Tuning a minibinder against a phage head-tail adapter protein

The target is a phage head-tail adapter protein from Bacillaceae, or possibly one domain of it.

Target sequence: MRFEQIDFYANVKIDEDVLGNPIYDTVVIGSHDGRFNNWSSEEIALLDREVTRTQRKLMTDAPLDIIKQADFIRVGDDRYSIINDKRDYVRWRILHVREYFT

Starting binder, a helical minibinder of 90 residues: SPEEAEARARSNLRRIRRVARYYLKLRRRRAELLRRRSGSGEIEEEIRRIERAMRRIRRIFKLAYRPSRKLEAEGAKEAARLLKAMLALQ

A model of the two together, with the target as the first chain:
Amino acid sequence: MRFEQIDFYANVKIDEDVLGNPIYDTVVIGSHDGRFNNWSSEEIALLDREVTRTQRKLMTDAPLDIIKQADFIRVGDDRYSIINDKRDYVRWRILHVREYFT
Amino acid sequence: SPEEAEARARSNLRRIRRVARYYLKLRRRRAELLRRRSGSGEIEEEIRRIERAMRRIRRIFKLAYRPSRKLEAEGAKEAARLLKAMLALQ
Repeated sequence: MRFEQIDFYANVKIDEDVLGNPIYDTVVIGSHDGRFNNWSSEEIALLDREVTRTQRKLMTDAPLDIIKQADFIRVGDDRYSIINDKRDYVRWRILHVREYFT
Repeated sequence: SPEEAEARARSNLRRIRRVARYYLKLRRRRAELLRRRSGSGEIEEEIRRIERAMRRIRRIFKLAYRPSRKLEAEGAKEAARLLKAMLALQ
């Protein structure tokens, strides 16, 4: 069983351009273990098809305050937005994430 | 790879510094607006926006100060130093 590094990012305004438009940068606010899981047969039966088709399940030990402050995550070279956080017992949480292209 | 991890750490450190510079700009702007305070609803709203942005930046630095890996320790030290400086200027 292999865990991956999940980097949690916050978007922060750092400047404005000459027209007054905001310029943003990103800051890593935490790095935690995580692992993509397959949807179970029960989840496929219970969840909307759009959810299971377009989203992935990610198990992580990141604290809730990191998850709540993050605007997106990175796993390897891929970026994901956090759609939903689900409570898990004890130490682990389940996130629903979708690929995030910029 | 170790080279990629090091490059990301340096990039994050540069980003932390840019955010800290922006915090100081916000602090200066807030001080200017406070000196010119006239009870205007527009000025009060701008002060509130700046205060919210400043609080968010402090919280982000507090989270980034919580190192999760040894390789990012330099980034965490710099974030802590900048947070301390930002708090001392309040």

The site consists mostly of the target's strands, around Ala10 to Asp15 and Asp25 to His32, plus Asp71 and a helix bearing Asp65, Ile66 and Gln69. The binder meets it with helices 1 and 2. All structures and outcomes here are computed, and none has been confirmed by experiment. Each trial makes one swap in the best design so far and is compared with that design.

1. The first trial puts glutamate in place of Ala7, a residue on binder helix 1 with no steady target contact. If this swap is made, the binder is predicted to bind about equally well. Glutamate makes no lasting contact either, so its charge probably has little to act on. Ala7 stays.

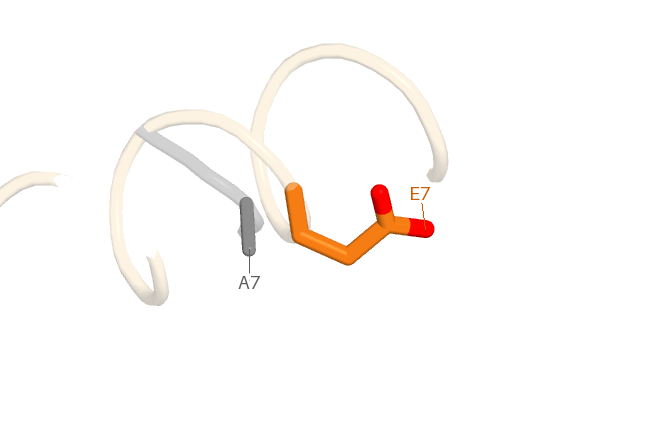
Glutamate in place of binder Ala7, with the old side chain gray and the new one orange; target residues, blue in these close-ups, are too distant to be drawn here. In every panel, a dashed line is a polar contact in that particular model; the text counts only contacts that most of the models share.

2. Next comes glutamate in place of Arg17, also on binder helix 1 and without a regular partner on the target. In a word, the predicted effect is neutral. Glutamate stays clear of the target too, although neighboring binder Ile16 now packs against target Val27. The charge reversal seems to fall outside the interface, and Arg17 stays.

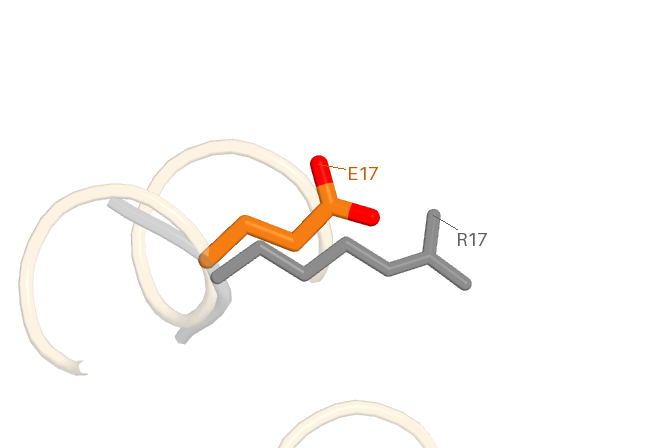
Glutamate in place of binder Arg17, with no target residue near enough to draw.

3. This trial tests glutamate in place of Tyr22, whose ring on binder helix 1 lies against target Lys13, Ile14 and Asp15. With the swap made, predicted binding is about the same as for the best design so far. Glutamate retains only the Ile14 contact, and the salt bridges from binder Lys25 to target Asp15 and binder Arg66 to target Asp65 disappear. These contacts may contribute little. Tyr22 stays.

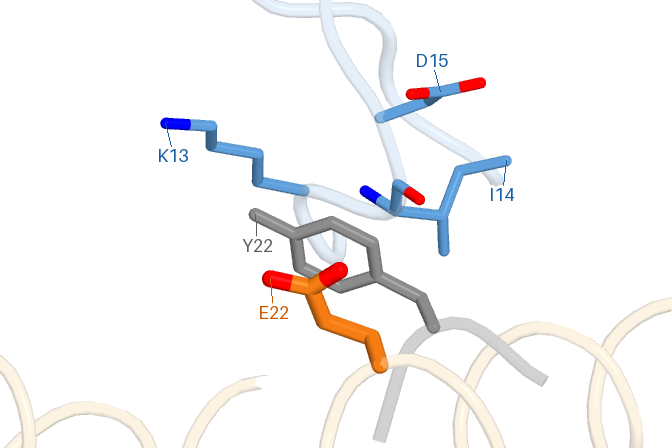
Glutamate in place of binder Tyr22, beside target Lys13, Ile14 and Asp15.

4. On binder helix 2, the swap is leucine in place of Ala64, which only grazes target Val28 and Ile29. The result for the binder: predicted binding up. Leucine packs against target Val27 and Ile29, while binder Leu63 gives up its own contact with Ile29. The larger nonpolar side chain probably covers hydrophobic surface that alanine's methyl group cannot reach. Leu64 is carried forward.

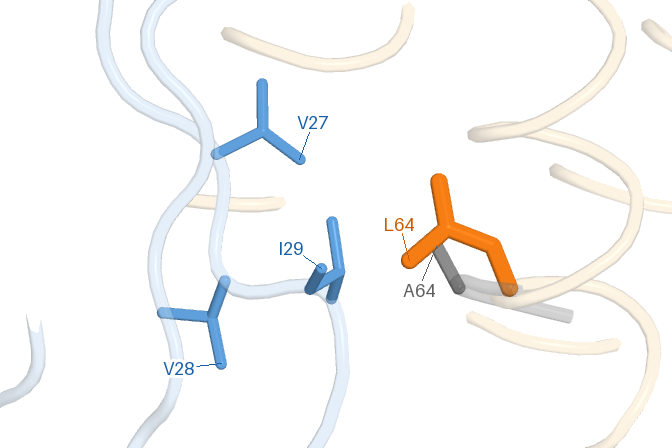
Leucine in place of binder Ala64, beside target Val27, Val28 and Ile29.

5. Now consider tyrosine in place of Arg59, a residue on binder helix 2 that just brushes target Gln69. If this swap is made, the binder is expected to bind less well. Tyrosine actually packs more closely against Gln69, so the contacts do not explain the drop. Arginine's positive charge may suit the acidic neighborhood of target Asp65, and Arg59 stays.

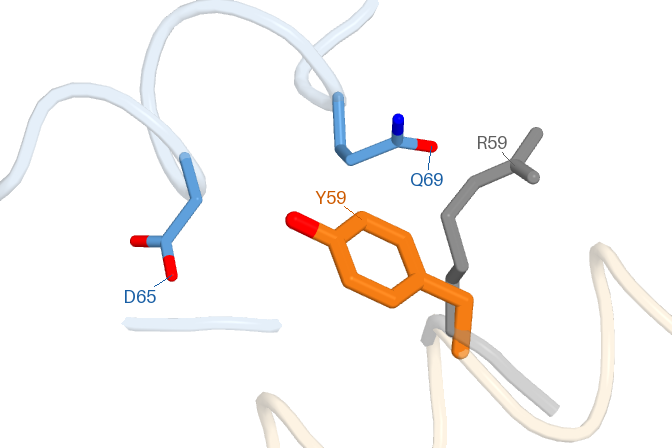
Tyrosine in place of binder Arg59, beside target Asp65 and Gln69.

6. This trial puts arginine in place of Lys25, which forms a salt bridge from binder helix 1 to target Asp15. The modelled effect on binding is best summed up as neutral. Arginine forms the same bridge, suggesting that either positive side chain can serve this aspartate. Lys25 stays.

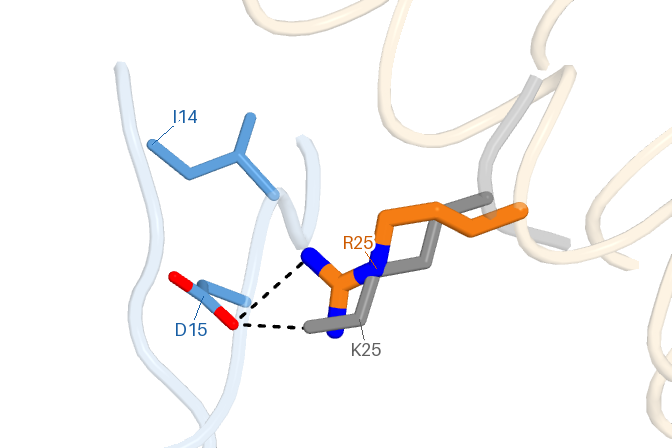
Arginine in place of binder Lys25, beside target Ile14 and Asp15.

7. The next swap is lysine in place of Arg15, on binder helix 1, where the arginine both packs against target Asp25 and forms a salt bridge with it. With lysine there, computed binding is about level with the best design so far. Lysine preserves both interactions and adds a hydrogen bond to the backbone of target Thr26. A long, positive side chain of either kind appears sufficient, and Arg15 stays.

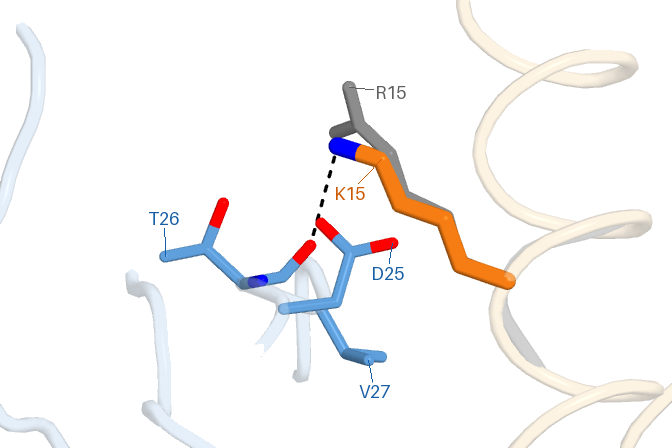
Lysine in place of binder Arg15, beside target Asp25, Thr26 and Val27.

8. Here the swap is histidine in place of Arg56. From binder helix 2, this arginine hydrogen-bonds to the backbone of target Asn11 and Gln69 and forms a salt bridge with target Asp71. The outcome: predicted binding down. Histidine makes only glancing contact with Asn11 and Gln69, although binder Ile60 gains packing against target Ile29 and Gln69. Shorter and mostly uncharged, histidine probably cannot replace arginine's network of polar bonds. Arg56 stays.

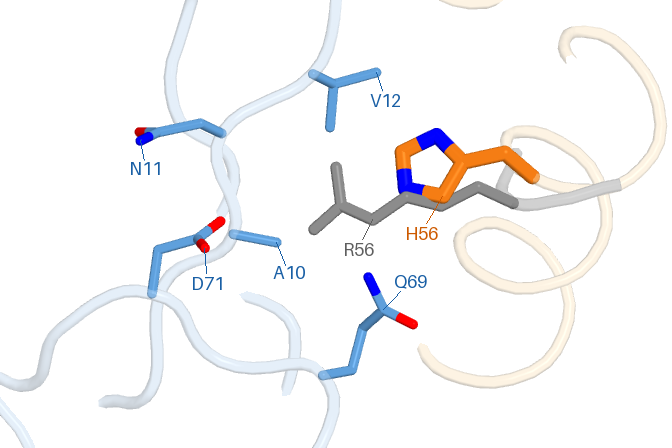
Histidine in place of binder Arg56, beside target Ala10, Asn11, Val12, Gln69 and Asp71.

9. One turn along binder helix 2, the trial is phenylalanine in place of Ile60, which packs against target Ala10. If this swap is made, the binder is predicted to bind far less well. No reliable arrangement of the complex emerges, so there are no new contacts to inspect. Both residues are hydrophobic, which points to shape: the rigid ring may be too bulky for the space. Ile60 stays.

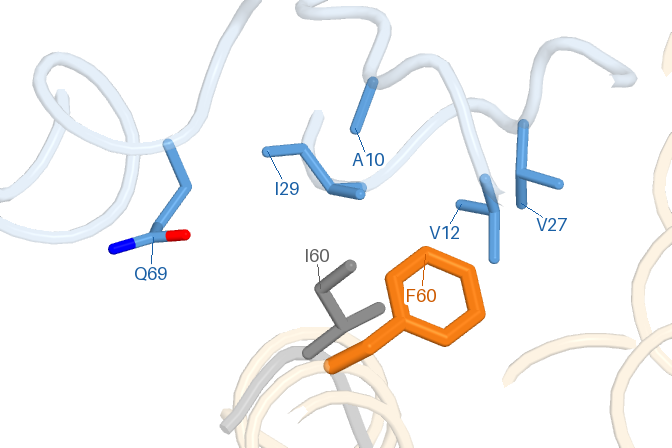
Phenylalanine in place of binder Ile60, with target Ala10, Val12, Val27, Ile29 and Gln69.

10. This trial tests asparagine in place of Leu63, which rests on binder helix 2 against target Asp65, Ile66 and Gln69. In two words, the prediction for binding is much worse. The binder's position on the target becomes uncertain. A plausible reason is that a small polar amide cannot reproduce leucine's nonpolar fit against the target helix. Leu63 stays.

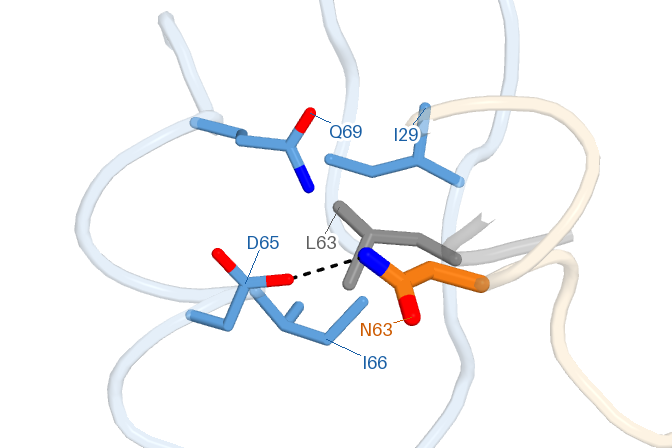
Asparagine in place of binder Leu63, with target Ile29, Asp65, Ile66 and Gln69.

11. Back on binder helix 1, the swap is phenylalanine in place of Asn12, which packs against target Val27 and Val28 and hydrogen-bonds to the Val28 backbone. With the ring in position, predicted binding is about the same as for the best design so far. Phenylalanine touches only Val28 and cannot form the hydrogen bond. Its nonpolar packing may offset that loss. Asn12 stays.

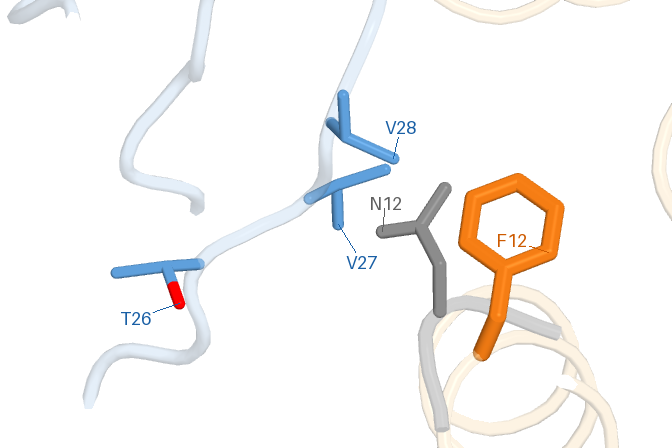
Phenylalanine in place of binder Asn12, beside target Thr26, Val27 and Val28.

12. Next is glutamate in place of Leu63, the binder residue lying against target Asp65, Ile66 and Gln69. The result: predicted binding sharply down. As with asparagine, the complex cannot be modelled with confidence. Repulsion from Asp65 may contribute, but neutral asparagine also fares badly, so the likelier shared cause is losing leucine's hydrophobic fit. Leu63 stays.

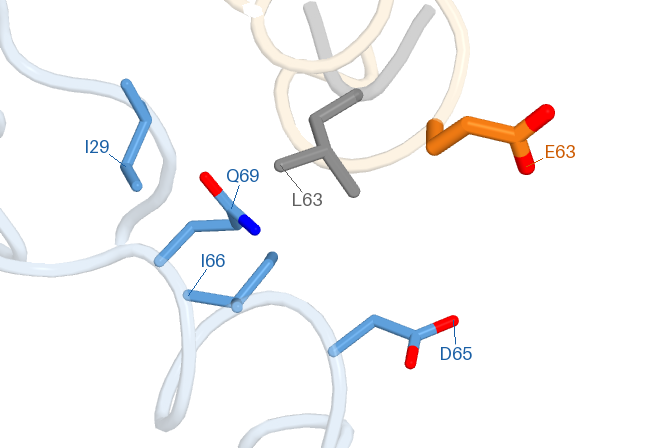
Glutamate in place of binder Leu63, with target Ile29, Asp65, Ile66 and Gln69.

13. This trial puts valine in place of Ile60, shortening the binder side chain that meets target Ala10. If this swap is made, the binder is expected to bind less well. Valine packs against target Val12 instead, while binder Arg56 gains a hydrogen bond to target Gln69 and binder Leu63 regains contact with target Ile29. Taken with the phenylalanine trial, this suggests a snug space that valine underfills and a ring overfills. Ile60 stays.

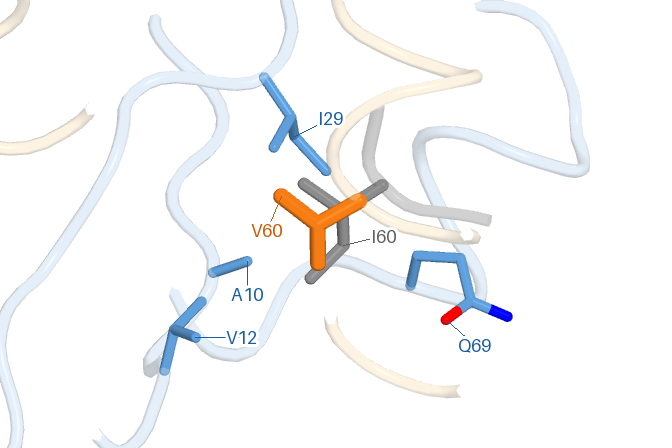
Valine in place of binder Ile60, beside target Ala10, Val12, Ile29 and Gln69.

14. Farther along binder helix 2, the swap is tyrosine in place of Pro67, which has no steady target contact. Put briefly, predicted binding is far better. Tyrosine lies along target Val28, Ile29, Gly30 and Ser31. Binder Leu63 also regains target Ile29, while binder Arg69 loses a salt bridge with target Asp33. Glycine has no side chain, so the strand probably offers an open surface for a flat ring; removing proline may also steady the helix. Tyr67 is carried forward.

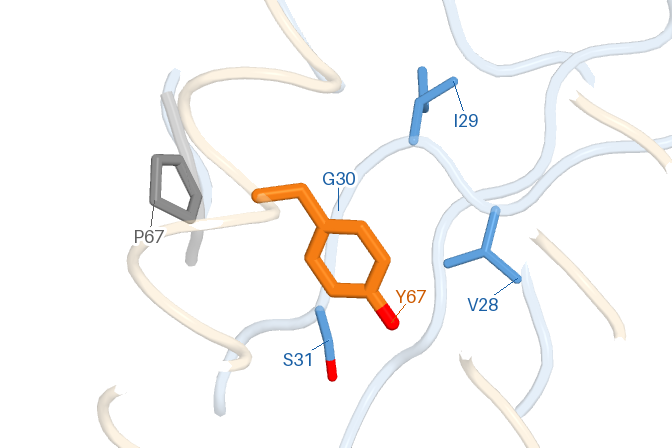
Tyrosine in place of binder Pro67, beside target Val28, Ile29, Gly30 and Ser31.

15. Now comes leucine in place of Tyr67, the binder ring spanning target Val28 to Ser31. With leucine there, predicted binding is weaker than for the best design so far. Leucine keeps Val28 and Ile29 but misses Gly30 and Ser31. Binder Asn12 also loses its packing and hydrogen bond with target Val28, and binder Ile16 leaves target Val27. Since leucine is hydrophobic and suits a helix, tyrosine's advantage over it probably lies in its reach and flat face. Tyr67 stays.

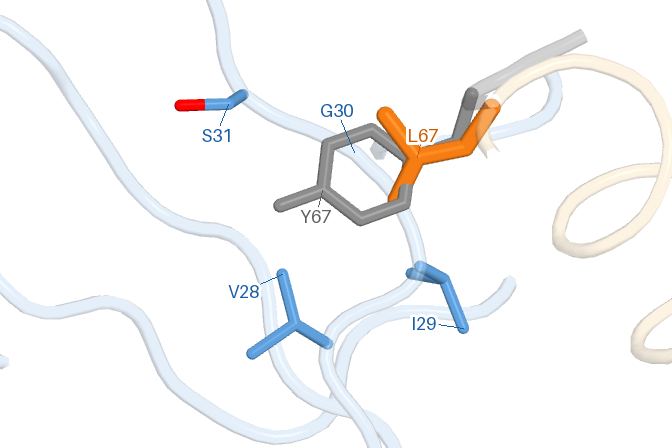
Leucine in place of binder Tyr67, beside target Val28, Ile29, Gly30 and Ser31.

16. This trial tests proline in place of Asn12, the binder residue that touches target Val27 and Val28 and bonds to the Val28 backbone. The outcome: computed binding down. Proline makes no lasting target contact. Binder Leu64 gains packing against target Val27, but binder Ile16 loses Val27 and binder Lys70 loses target Ser31. Unlike phenylalanine, proline offers no packing in exchange for the hydrogen bond, and it may also distort helix 1. Asn12 stays.

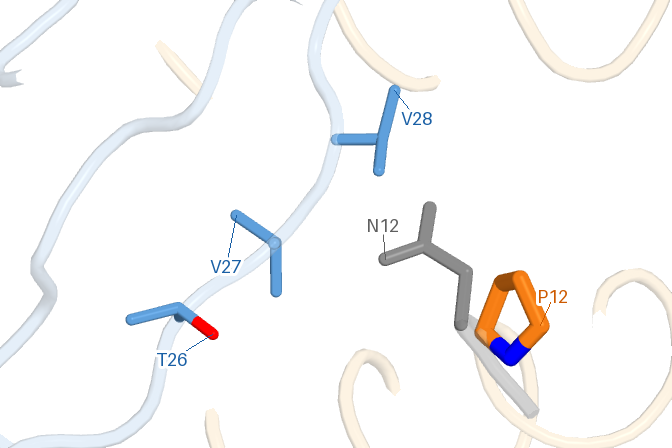
Proline in place of binder Asn12, beside target Thr26, Val27 and Val28.

17. The next swap is glutamine in place of Asn12, lengthening the binder amide that contacts target Val27 and Val28. If this swap is made, the binder is predicted to bind better. Glutamine keeps the same packing and backbone hydrogen bond. Elsewhere, binder Ile60 gains target Ile29 and Gln69 and binder Leu64 gains target Val27, while binder Ile16 and Lys70 lose Val27 and Ser31, respectively. Glutamine's own contacts do not explain the gain, but its extra length may let helix 2 settle more closely. Gln12 is carried forward.

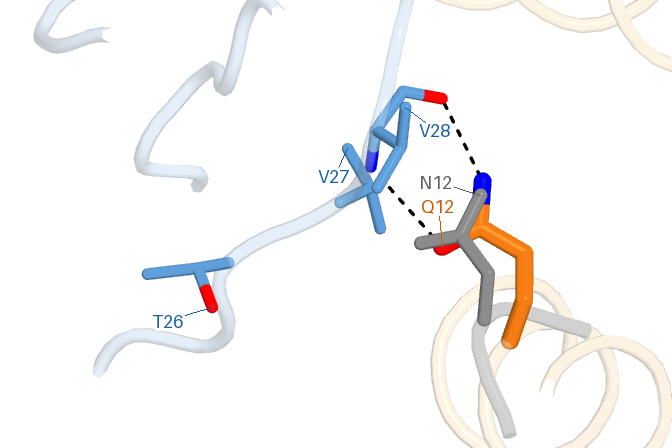
Glutamine in place of binder Asn12, beside target Thr26, Val27 and Val28.

18. This trial puts valine in place of Leu63, which now packs from binder helix 2 against target Ile29, Asp65, Ile66 and Gln69. Summed up, predicted binding is far worse. Valine retains Ile29 and Ile66 but misses Asp65 and Gln69, and binder Ile60 loses target Ile29. Read alongside asparagine and glutamate, this suggests that the position needs leucine's length and shape as well as its nonpolar character. Leu63 stays.

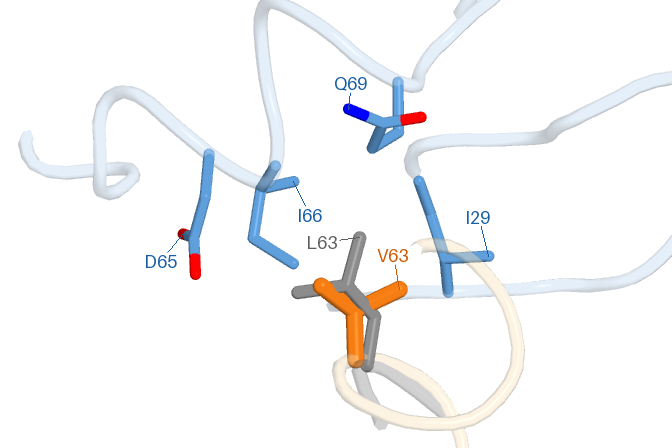
Valine in place of binder Leu63, beside target Ile29, Asp65, Ile66 and Gln69.

The best design overall comes from trial 17 and carries glutamine in place of Asn12, leucine in place of Ala64 and tyrosine in place of Pro67. It is predicted to bind far better than the starting design, with a confidently modelled interface.

Final binder: SPEEAEARARSQLRRIRRVARYYLKLRRRRAELLRRRSGSGEIEEEIRRIERAMRRIRRIFKLLYRYSRKLEAEGAKEAARLLKAMLALQ

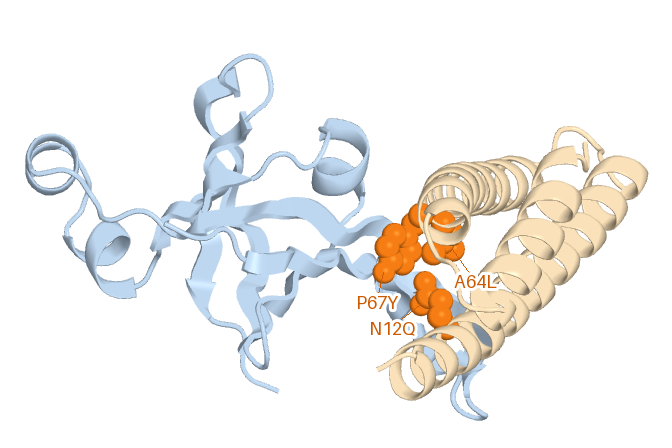
The whole final complex, with the target pale blue, the binder pale orange and the side chains that differ from the start shown as orange spheres.

For this target, the predictions favor a closely fitted hydrophobic face on binder helix 2. Ile60 sits against target Val12, Ile29 and Gln69, Leu63 spans target Ile29 and the Ile66 helix, Leu64 covers target Val27 and Ile29, and the ring of Tyr67 extends over target Gly30 and Ser31.

Around that face, they favor the long, positive Arg56 for target Asp71 and nearby backbone, arginine over tyrosine at binder position 59, and Gln12 for the backbone of target Val28. Lysine and arginine serve about equally at binder positions 15 and 25, while positions 7, 17 and 22 each tolerate glutamate.

The predictions argue against polar or shorter side chains at binder position 63, a ring or a smaller residue at 60, histidine at 56, alanine at 64, leucine or proline at 67, and proline at 12.